Mutations in a nanobody directed at a DUF4406 domain-containing protein

A phenylalanine on a short helix was the most distinctive residue of the site on the target, a DUF4406 domain-containing protein from Demosthenesvirus demosthenes. The starting nanobody surrounded it with framework and loop side chains, while CDR3 extended toward nearby strands. None of these binders was made or assayed, and all structures and outcomes are computed predictions.

Target sequence: MGYDLCRIFPMEGSEGLHSRSQDRIDYEMDEVFRVNIYLAGPMSGIENYNIPEFDRYSKALRDRGYEVHSPADLTRKMHEENPEHIGRLEWHEYLRNDLRNGLLLCERIALMPGWTKSRGARLELHVAHHLKFKVYRIHEDTKLERAYTWGSQVPE

Starting nanobody: QVQLQESGGGLVQAGGSLRLSCAASGRTDDIDRMGWFRQAPGKEREFVAAIDMDGARLNYADSVKGRFTISRDNAKNTVYLQMNSLKPEDTAVYYCAANVTLDDDRIEGYWGQGTQVTVSS

Here is the predicted structure of the unmutated complex.
């Protein structure tokens, strides 16, 4: 459950500006009430797989307190952990990783510019919709705009 | 700014029931999640239960599943923790907690002052 998620997925520690006691309290609060947001957008057919844009949006959201799950980060981690797979994986294998280790750990989805032309982003939105995610568009200036509230403020 | 006020704590015999309330005031329209943590003497604060104010997520610690129920009343900006089949190990200070999304999309967390629950044998 949520308690176990706090124990299983601790925040990667920074010992910088926080005291040990302060960090521990904030850590438990952050882990349980952490807002997990998945970043969905086009990668294929764009220079550098659009990774710089994923990273730019991710940083902006992290600076605002979100736990961001980005295909760019997930792919880098997968390649670091399995270097023998680089160049060998197909689209559906990246998608499986993005779902398992990203989207399905989140409660919100942020749709990047161009998401309507991304097969992966459209599929991820479809899943997120049925899982009752809060859906946002993230604009070029990194501001979030709530989307898919469909005139309904009432839970389905 | 959000302020959280707990109420409903007290002394109860083992096997009994108690209902905690947490009322939010201030800028309450932006509250995303509310929930409860507890801290027994000499122990670390632990998660108890949380509920999405506008979503469908409910979370319970394993130690309280089946005995505790969290619910919400959005009209009053209040969450409740119904605690049934109470045990002496449930004795703790219970803290309300809330996360708020600010106008610039930042997430900010708030704690209540806590309310004492004591379960006697």
């Amino acid at each position: 459950m949520g308690y176990d998620l706090c124990r299983i997925f601790p925040m990667e520690g920074s010992e910088g500006l926080h005291s040990r006691s302060q960090d521990r309290i904030d850590y438990e609060m952050d882990e349980v009430f952490r807002v997990n947001i998945y970043l969905a957008g086009p990668m294929s057919g764009i220079e550098n797989y659009n990774i710089p844009e994923f990273d730019r949006y991710s940083k902006a959201l992290r600076d605002r307190g979100y736990e961001v799950h980005s295909p760019a980060d997930l792919t880098r981690k997968m390649h670091e952990e399995n270097p023998e797979h680089i160049g060998r994986l197909e689209w559906h294998e990246y998608l499986r990783n993005d779902l398992r280790n990203g989207l399905l750990l989140c409660e919100r989805i942020a749709l990047m510019p161009g998401w309507t032309k991304s097969r992966g982003a459209r599929l991820e939105l479809h899943v997120a919709h049925h899982l009752k995610f809060k859906v946002y568009r993230i604009h070029e200036d990194t501001k979030l705009e709530r989307a898919y509230t469909w005139g309904s403020q009432v839970p389905e | 700014q959000v302020q959280l006020q707990e109420s409903g704590g007290g002394l109860v015999q083992a096997g009994g029931s108690l209902r905690l309330s947490c009322a939010a005031s201030g800028r309450t329209d932006d509250i995303d999640r509310m929930g409860w943590f507890r801290q027994a003497p000499g122990k670390e604060r632990e998660f108890v239960a949380a509920i999405d104010m506008d979503g469908a997520r409910l979370n319970y610690a394993d130690s309280v599943k089946g005995r505790f129920t969290i619910s919400r009343d959005n009209a009053k900006n209040t969450v409740y923790l119904q605690m049934n089949s109470l045990k002496p190990e449930d004795t703790a200070v219970y803290y309300c907690a809330a996360n708020v999304t600010l106008d610039d999309d930042r997430i900010e967390g708030y704690w209540g002052q806590g309310t004492q629950v004591t379960v006697s044998s």

Residues were numbered sequentially along each chain, not by an antibody scheme. All mutations were in the binder, and each mutant was built on and compared with the current lead, initially the starting nanobody.

Asp105→Asn in CDR3 ranked better and became the current lead. Asparagine gave up the salt bridge to target Arg64, kept the hydrogen bonds with target Tyr66 and Leu144, and added packing against target Tyr136 as the pose shifted. A neutral amide may have suited these largely nonpolar neighbours better than a charge.

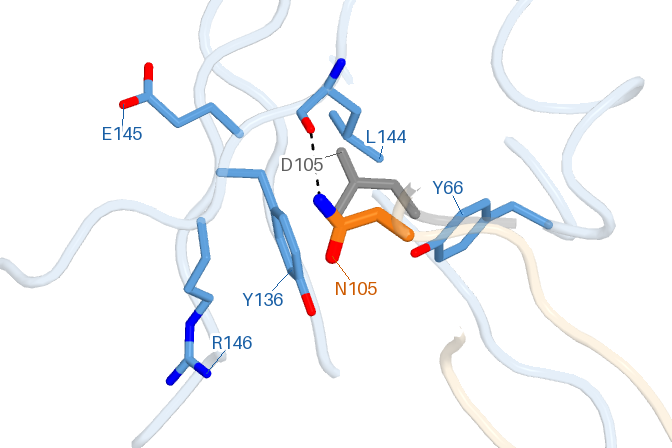
Asp105→Asn near target Tyr66, Tyr136 and Leu144, with the old side chain gray, the new one orange and target residues blue. Only one of the repeated predictions is pictured each time, with dashes for its possible hydrogen bonds; the text follows the consensus of the predictions, so the two can differ.

Arg33→Phe/Asn105→Met/Ile107→Gln ranked far worse. In CDR1, Arg33 had hydrogen-bonded to the backbone of target Val32, which a phenyl side chain cannot do, and in CDR3, Ile107 had rested against target Val35, Gly65 and Tyr66. The mutant could not be placed reliably, so its own contacts were unknown.

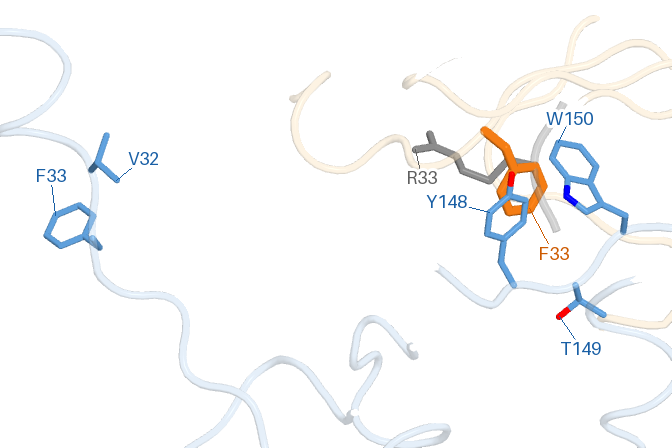
Arg33→Phe with target Val32 and Phe33.

Asn105→Ile/Glu108→Tyr, both in CDR3, also ranked far worse and yielded no dependable pose. Binder Glu108 had made no lasting contact, whereas Asn105 had hydrogen-bonded to the backbone of target Leu144. Losing that amide was a plausible but unproven cause.

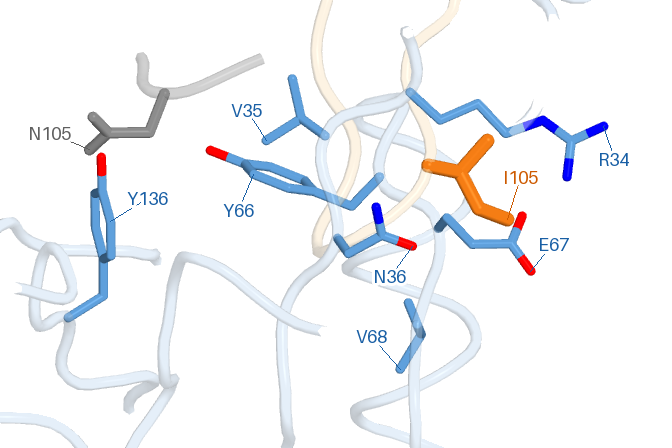
Asn105→Ile with target Val35, Tyr66 and Tyr136.

With Arg33→Val/Asp54→Arg, the ranking was again far worse, and the binding mode was uncertain. Valine lacked the hydrogen-bond donor of Arg33. In CDR2, Asp54 had paired with target Lys134, so reversing its charge may have introduced repulsion.

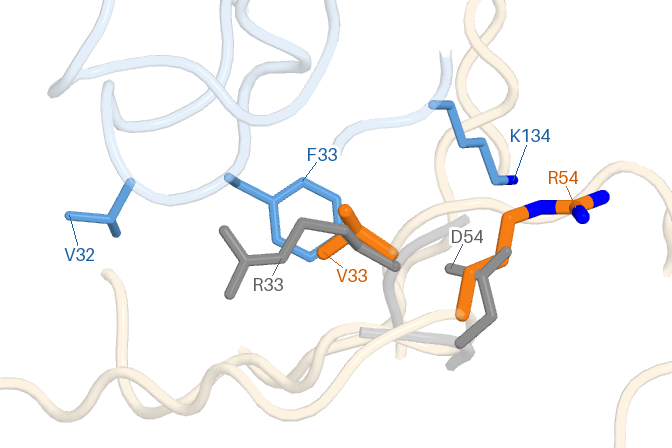
Arg33→Val/Asp54→Arg with target Val32, Phe33 and Lys134.

Arg33→Lys/Gly109→Tyr ranked better and was carried forward. Lysine retained arginine's contacts with target Val32 and Phe33, adding a hydrogen bond to the backbone of target Arg34 and a salt bridge to target Glu107. In CDR3, where glycine had made no stable contact, tyrosine lay against target Phe33 and Arg34 and hydrogen-bonded to the backbone of target Gly65.

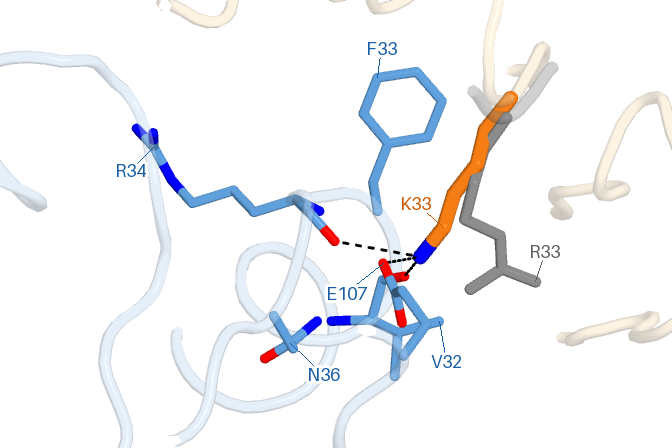
Arg33→Lys with target Val32, Phe33, Arg34 and Glu107.

Tyr109→Asp left the ranking about the same, and the current lead was retained. Aspartate made none of tyrosine's contacts. These therefore appeared dispensable, which suggested that Lys33 had supplied more of the preceding gain.

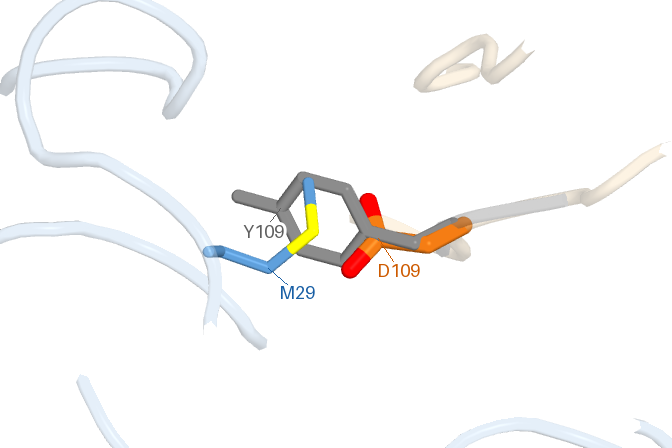
Tyr109→Asp with target Met29.

The Asp32→Glu/Arg57→Gly mutant ranked far worse. Glutamate preserved the CDR1 salt bridges to target Arg108 and Lys134. Glycine, however, removed the CDR2 arginine's salt bridge to target Glu107 and its hydrogen bond to the backbone of target Cys106, making it the likelier cause.

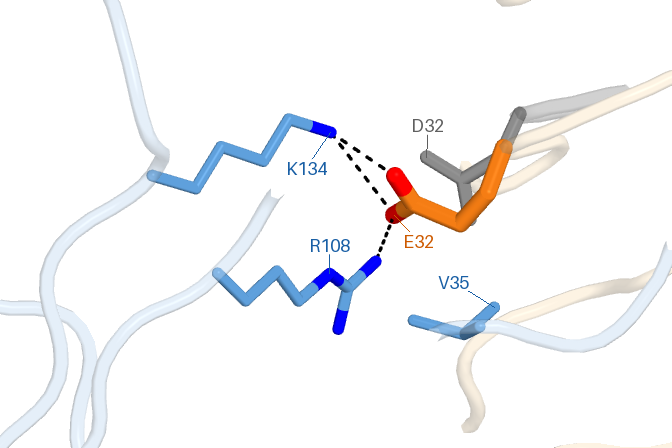
Asp32→Glu with target Val35, Arg108 and Lys134.

Asn105→Trp ranked worse. The indole packed against target Tyr136 and Leu144 and reached target Arg146, but the pose moved and the hydrogen bond to the Leu144 backbone disappeared. Extra bulk seemed a poor substitute for the small amide.

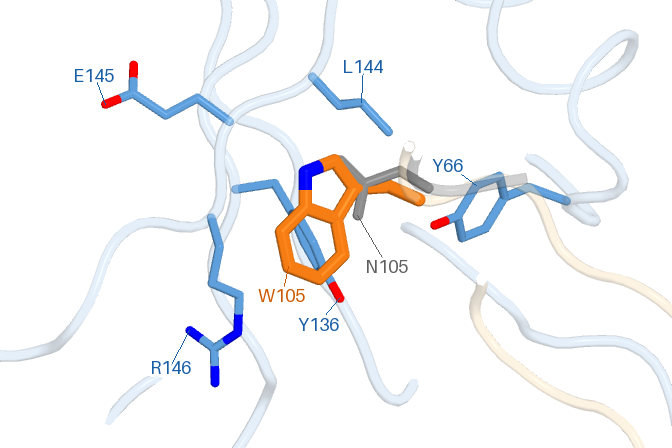
Asn105→Trp with target Tyr66, Tyr136, Leu144 and Arg146.

A worse ranking also followed Met34→Tyr/Asn99→Gln. Either side chain at CDR1 position 34 only grazed target Phe33. In CDR3, glutamine kept asparagine's hydrogen bond to the Phe33 backbone and reached target Val35. The larger residues may have displaced the binder, since its Tyr109 left target Arg34 and Gly65, and its Phe47 left target Met29.

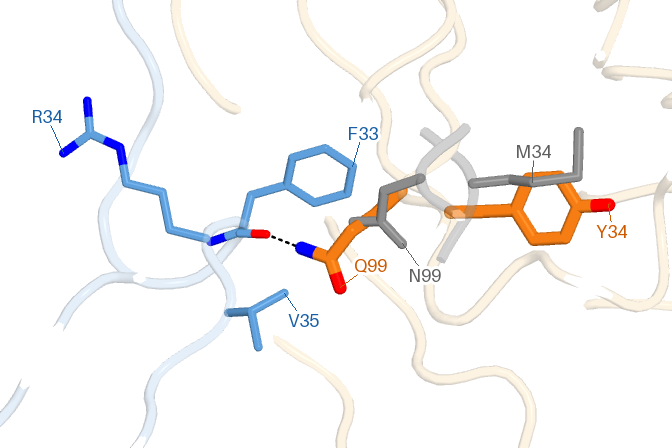
Met34→Tyr/Asn99→Gln with target Phe33, Arg34 and Val35.

Asn59→Val/Ala97→Tyr/Asn105→Trp ranked far worse. CDR2 position 59 lost its contact with target Val32. At the base of CDR3, tyrosine met target Phe33 as alanine had, but binder Lys33 no longer did, possibly through crowding. Tryptophan, already unfavorable alone, kept the hydrogen bond to target Leu144 here, so that bond did not ensure a good ranking.

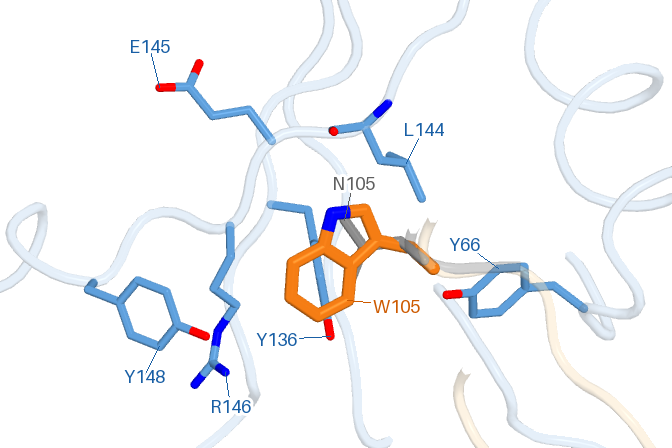
Asn105→Trp with target Tyr66, Tyr136, Leu144 and Arg146.

On its own, Asn99→Lys ranked far worse, with no trustworthy pose. Asparagine had both packed against target Phe33 and hydrogen-bonded to its backbone. A long, charged side chain probably fitted poorly so close to the central ring.

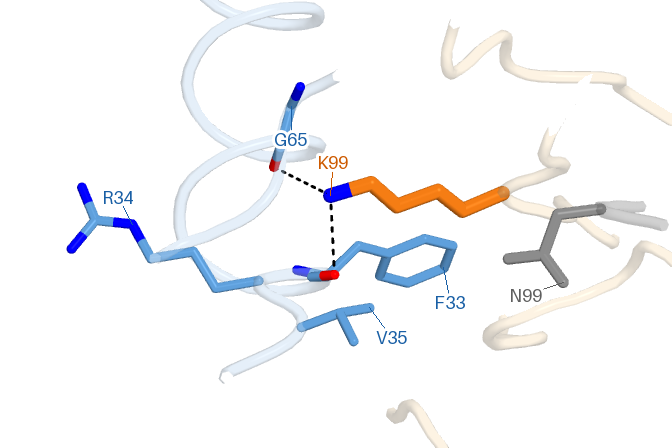
Asn99→Lys with target Phe33, Arg34 and Val35.

Asn59→Val/Ile107→Val/Tyr109→Gln ranked better and became the current lead. Where Asn59 had touched only target Val32, valine also packed against target Tyr27, Glu28 and Met29. In the shifted pose, binder Arg57 reached target Tyr27 and the backbone of target Glu31. Binder Val107 preserved isoleucine's contacts, while Gln109 only brushed the target. The broader packing around CDR2 may explain the gain, although Val59 had made no stable contact in the earlier combination and was never tried alone.

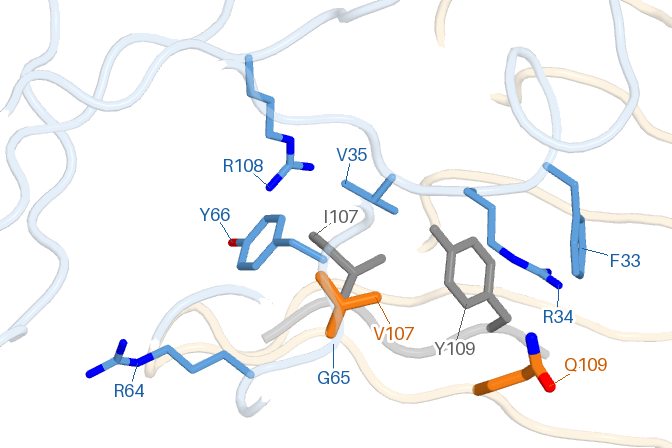
Ile107→Val/Tyr109→Gln with target Phe33, Arg34, Val35, Arg64, Gly65 and Tyr66.

Arg57→Gly/Asn105→Asp/Val107→Gln ranked far worse. Glycine erased the Arg57 contacts, and binder Val59 slipped off target Tyr27 and Glu28. Aspartate recovered the salt bridge to target Arg64 but lost target Tyr66 and Tyr136. Glutamine added hydrogen bonds to the backbones of target Val35 and Gly65, which did not rescue the combination.

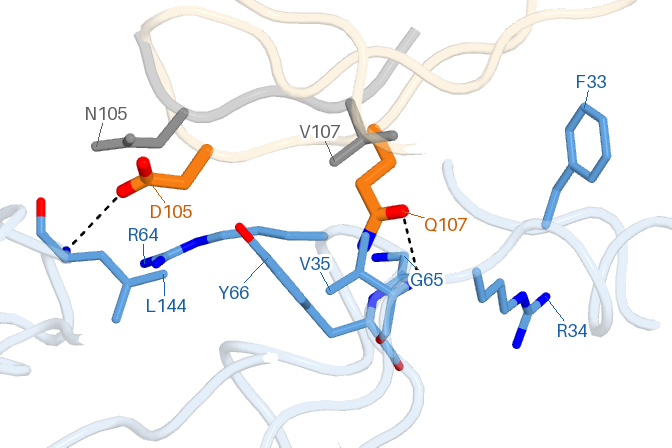
Asn105→Asp/Val107→Gln with target Val35, Arg64, Gly65, Tyr66 and Leu144.

For Gly35→Ile/Asn105→Asp, the ranking was far worse and no clear pose emerged. Binder Gly35, in CDR1, had lain just within reach of target Phe33, so isoleucine may have taken space the ring needed. The mutant also undid the favorable change at position 105.

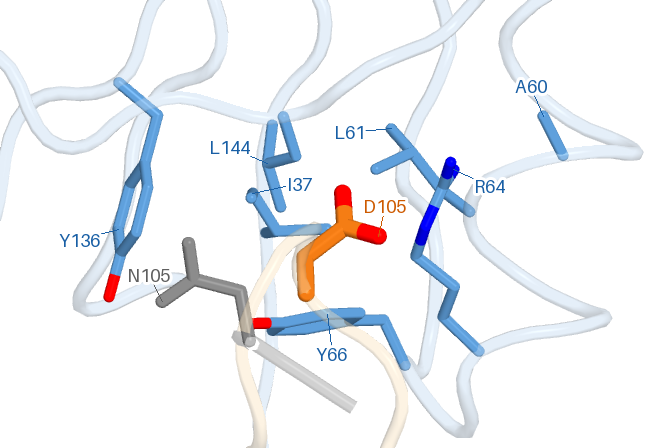
Asn105→Asp with target Arg64, Tyr66, Tyr136 and Leu144.

Thr101→Ser in CDR3 ranked far worse. Serine kept the hydrogen bond to target Arg108 but no longer packed against it, and binder Arg57 lost target Tyr27 and Glu31 as the pose moved. Threonine's methyl group apparently helped to seat the whole binder.

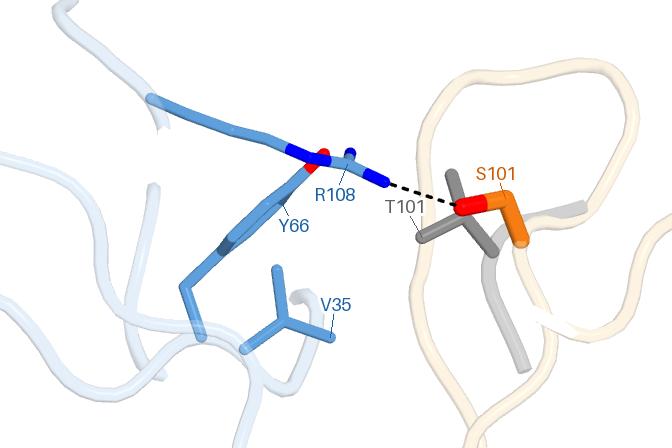
Thr101→Ser with target Val35, Tyr66 and Arg108.

Asp52→Ser/Asn99→Asp likewise ranked far worse, and its placement was unresolved. Asp52, in CDR2, had made only marginal contact with target Val32. Aspartate at position 99 could not donate a side-chain hydrogen bond to the backbone of target Phe33, and was the more probable cause.

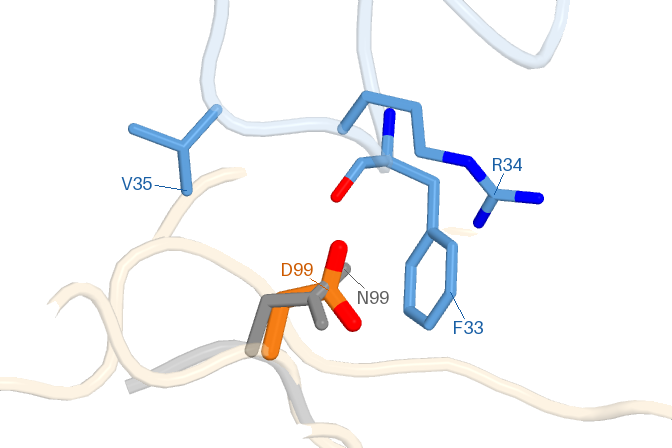
Asn99→Asp with target Phe33, Arg34 and Val35.

The combination Asp32→Gly/Ala98→Ser/Asn99→Thr ranked far worse. Glycine forfeited the salt bridge to target Arg108 and the packing against target Val35. Threonine retained asparagine's contacts with target Phe33, which the neighbouring serine only skimmed. The contacts pointed toward the loss of Asp32 without isolating it.

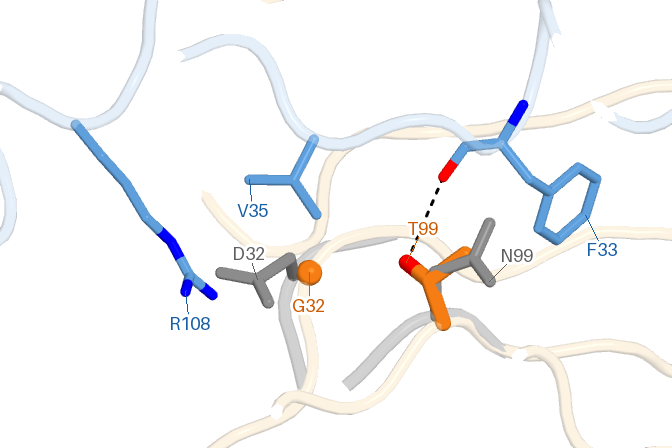
Asp32→Gly/Asn99→Thr with target Phe33, Val35 and Arg108.

Val59→Phe ranked worse. Despite its size, phenylalanine touched only target Val32, giving up target Tyr27, Glu28 and Met29, while binder Arg57 lost target Tyr27 and Glu31. The ring was probably too large to let CDR2 settle against this stretch.

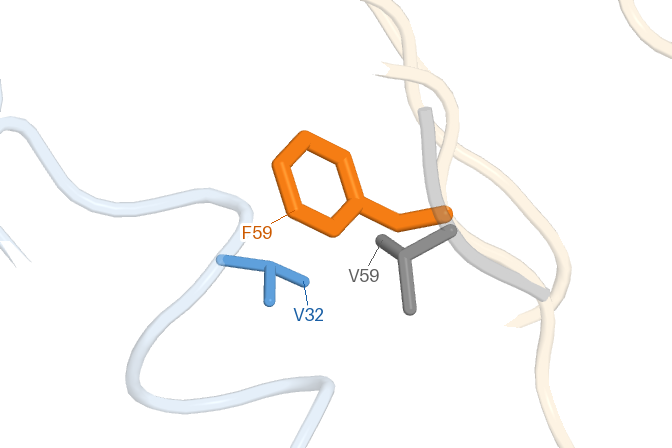
Val59→Phe with target Val32.

The best design overall carried Arg33→Lys/Asn59→Val/Asp105→Asn/Ile107→Val/Gly109→Gln. It ranked far better than the starting nanobody, and its interface was predicted with confidence.

Final nanobody: QVQLQESGGGLVQAGGSLRLSCAASGRTDDIDKMGWFRQAPGKEREFVAAIDMDGARLVYADSVKGRFTISRDNAKNTVYLQMNSLKPEDTAVYYCAANVTLDDNRVEQYWGQGTQVTVSS

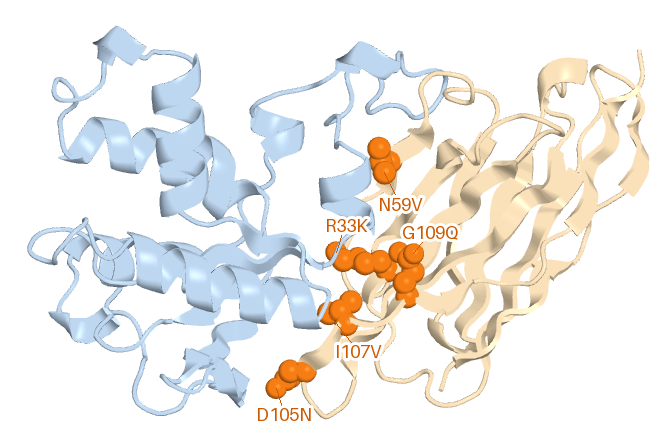
The final complex, with the target pale blue, the binder pale orange and side chains that differ from the start as orange spheres.

The predictions favored enclosing target Phe33 with binder Phe37, the small Ala50 and Ala97, and Asn99, whose short, neutral amide also bonded to the target backbone. Around this core they favored complementary charges, with binder Lys33 and Arg57 facing target Glu107 and binder Asp32 facing target Arg108. Binder Thr101 needed its methyl group as well as its hydroxyl against that arginine. Compact side chains suited the flanks: binder Val59 against target Tyr27, Met29 and Val32, binder Asn105 beside target Tyr136 and Leu144, and binder valine or isoleucine at 107 against target Val35 and Tyr66. Binder position 109 appeared tolerant.

The clearest changes to avoid in the binder were large aromatics at 59 or 105, aspartate at 105, lysine at 99 and serine at 101. Removing the charge at binder positions 32, 33 or 57, or adding bulk near target Phe33, was also predicted to be unfavorable, although that evidence came mostly from combined mutations.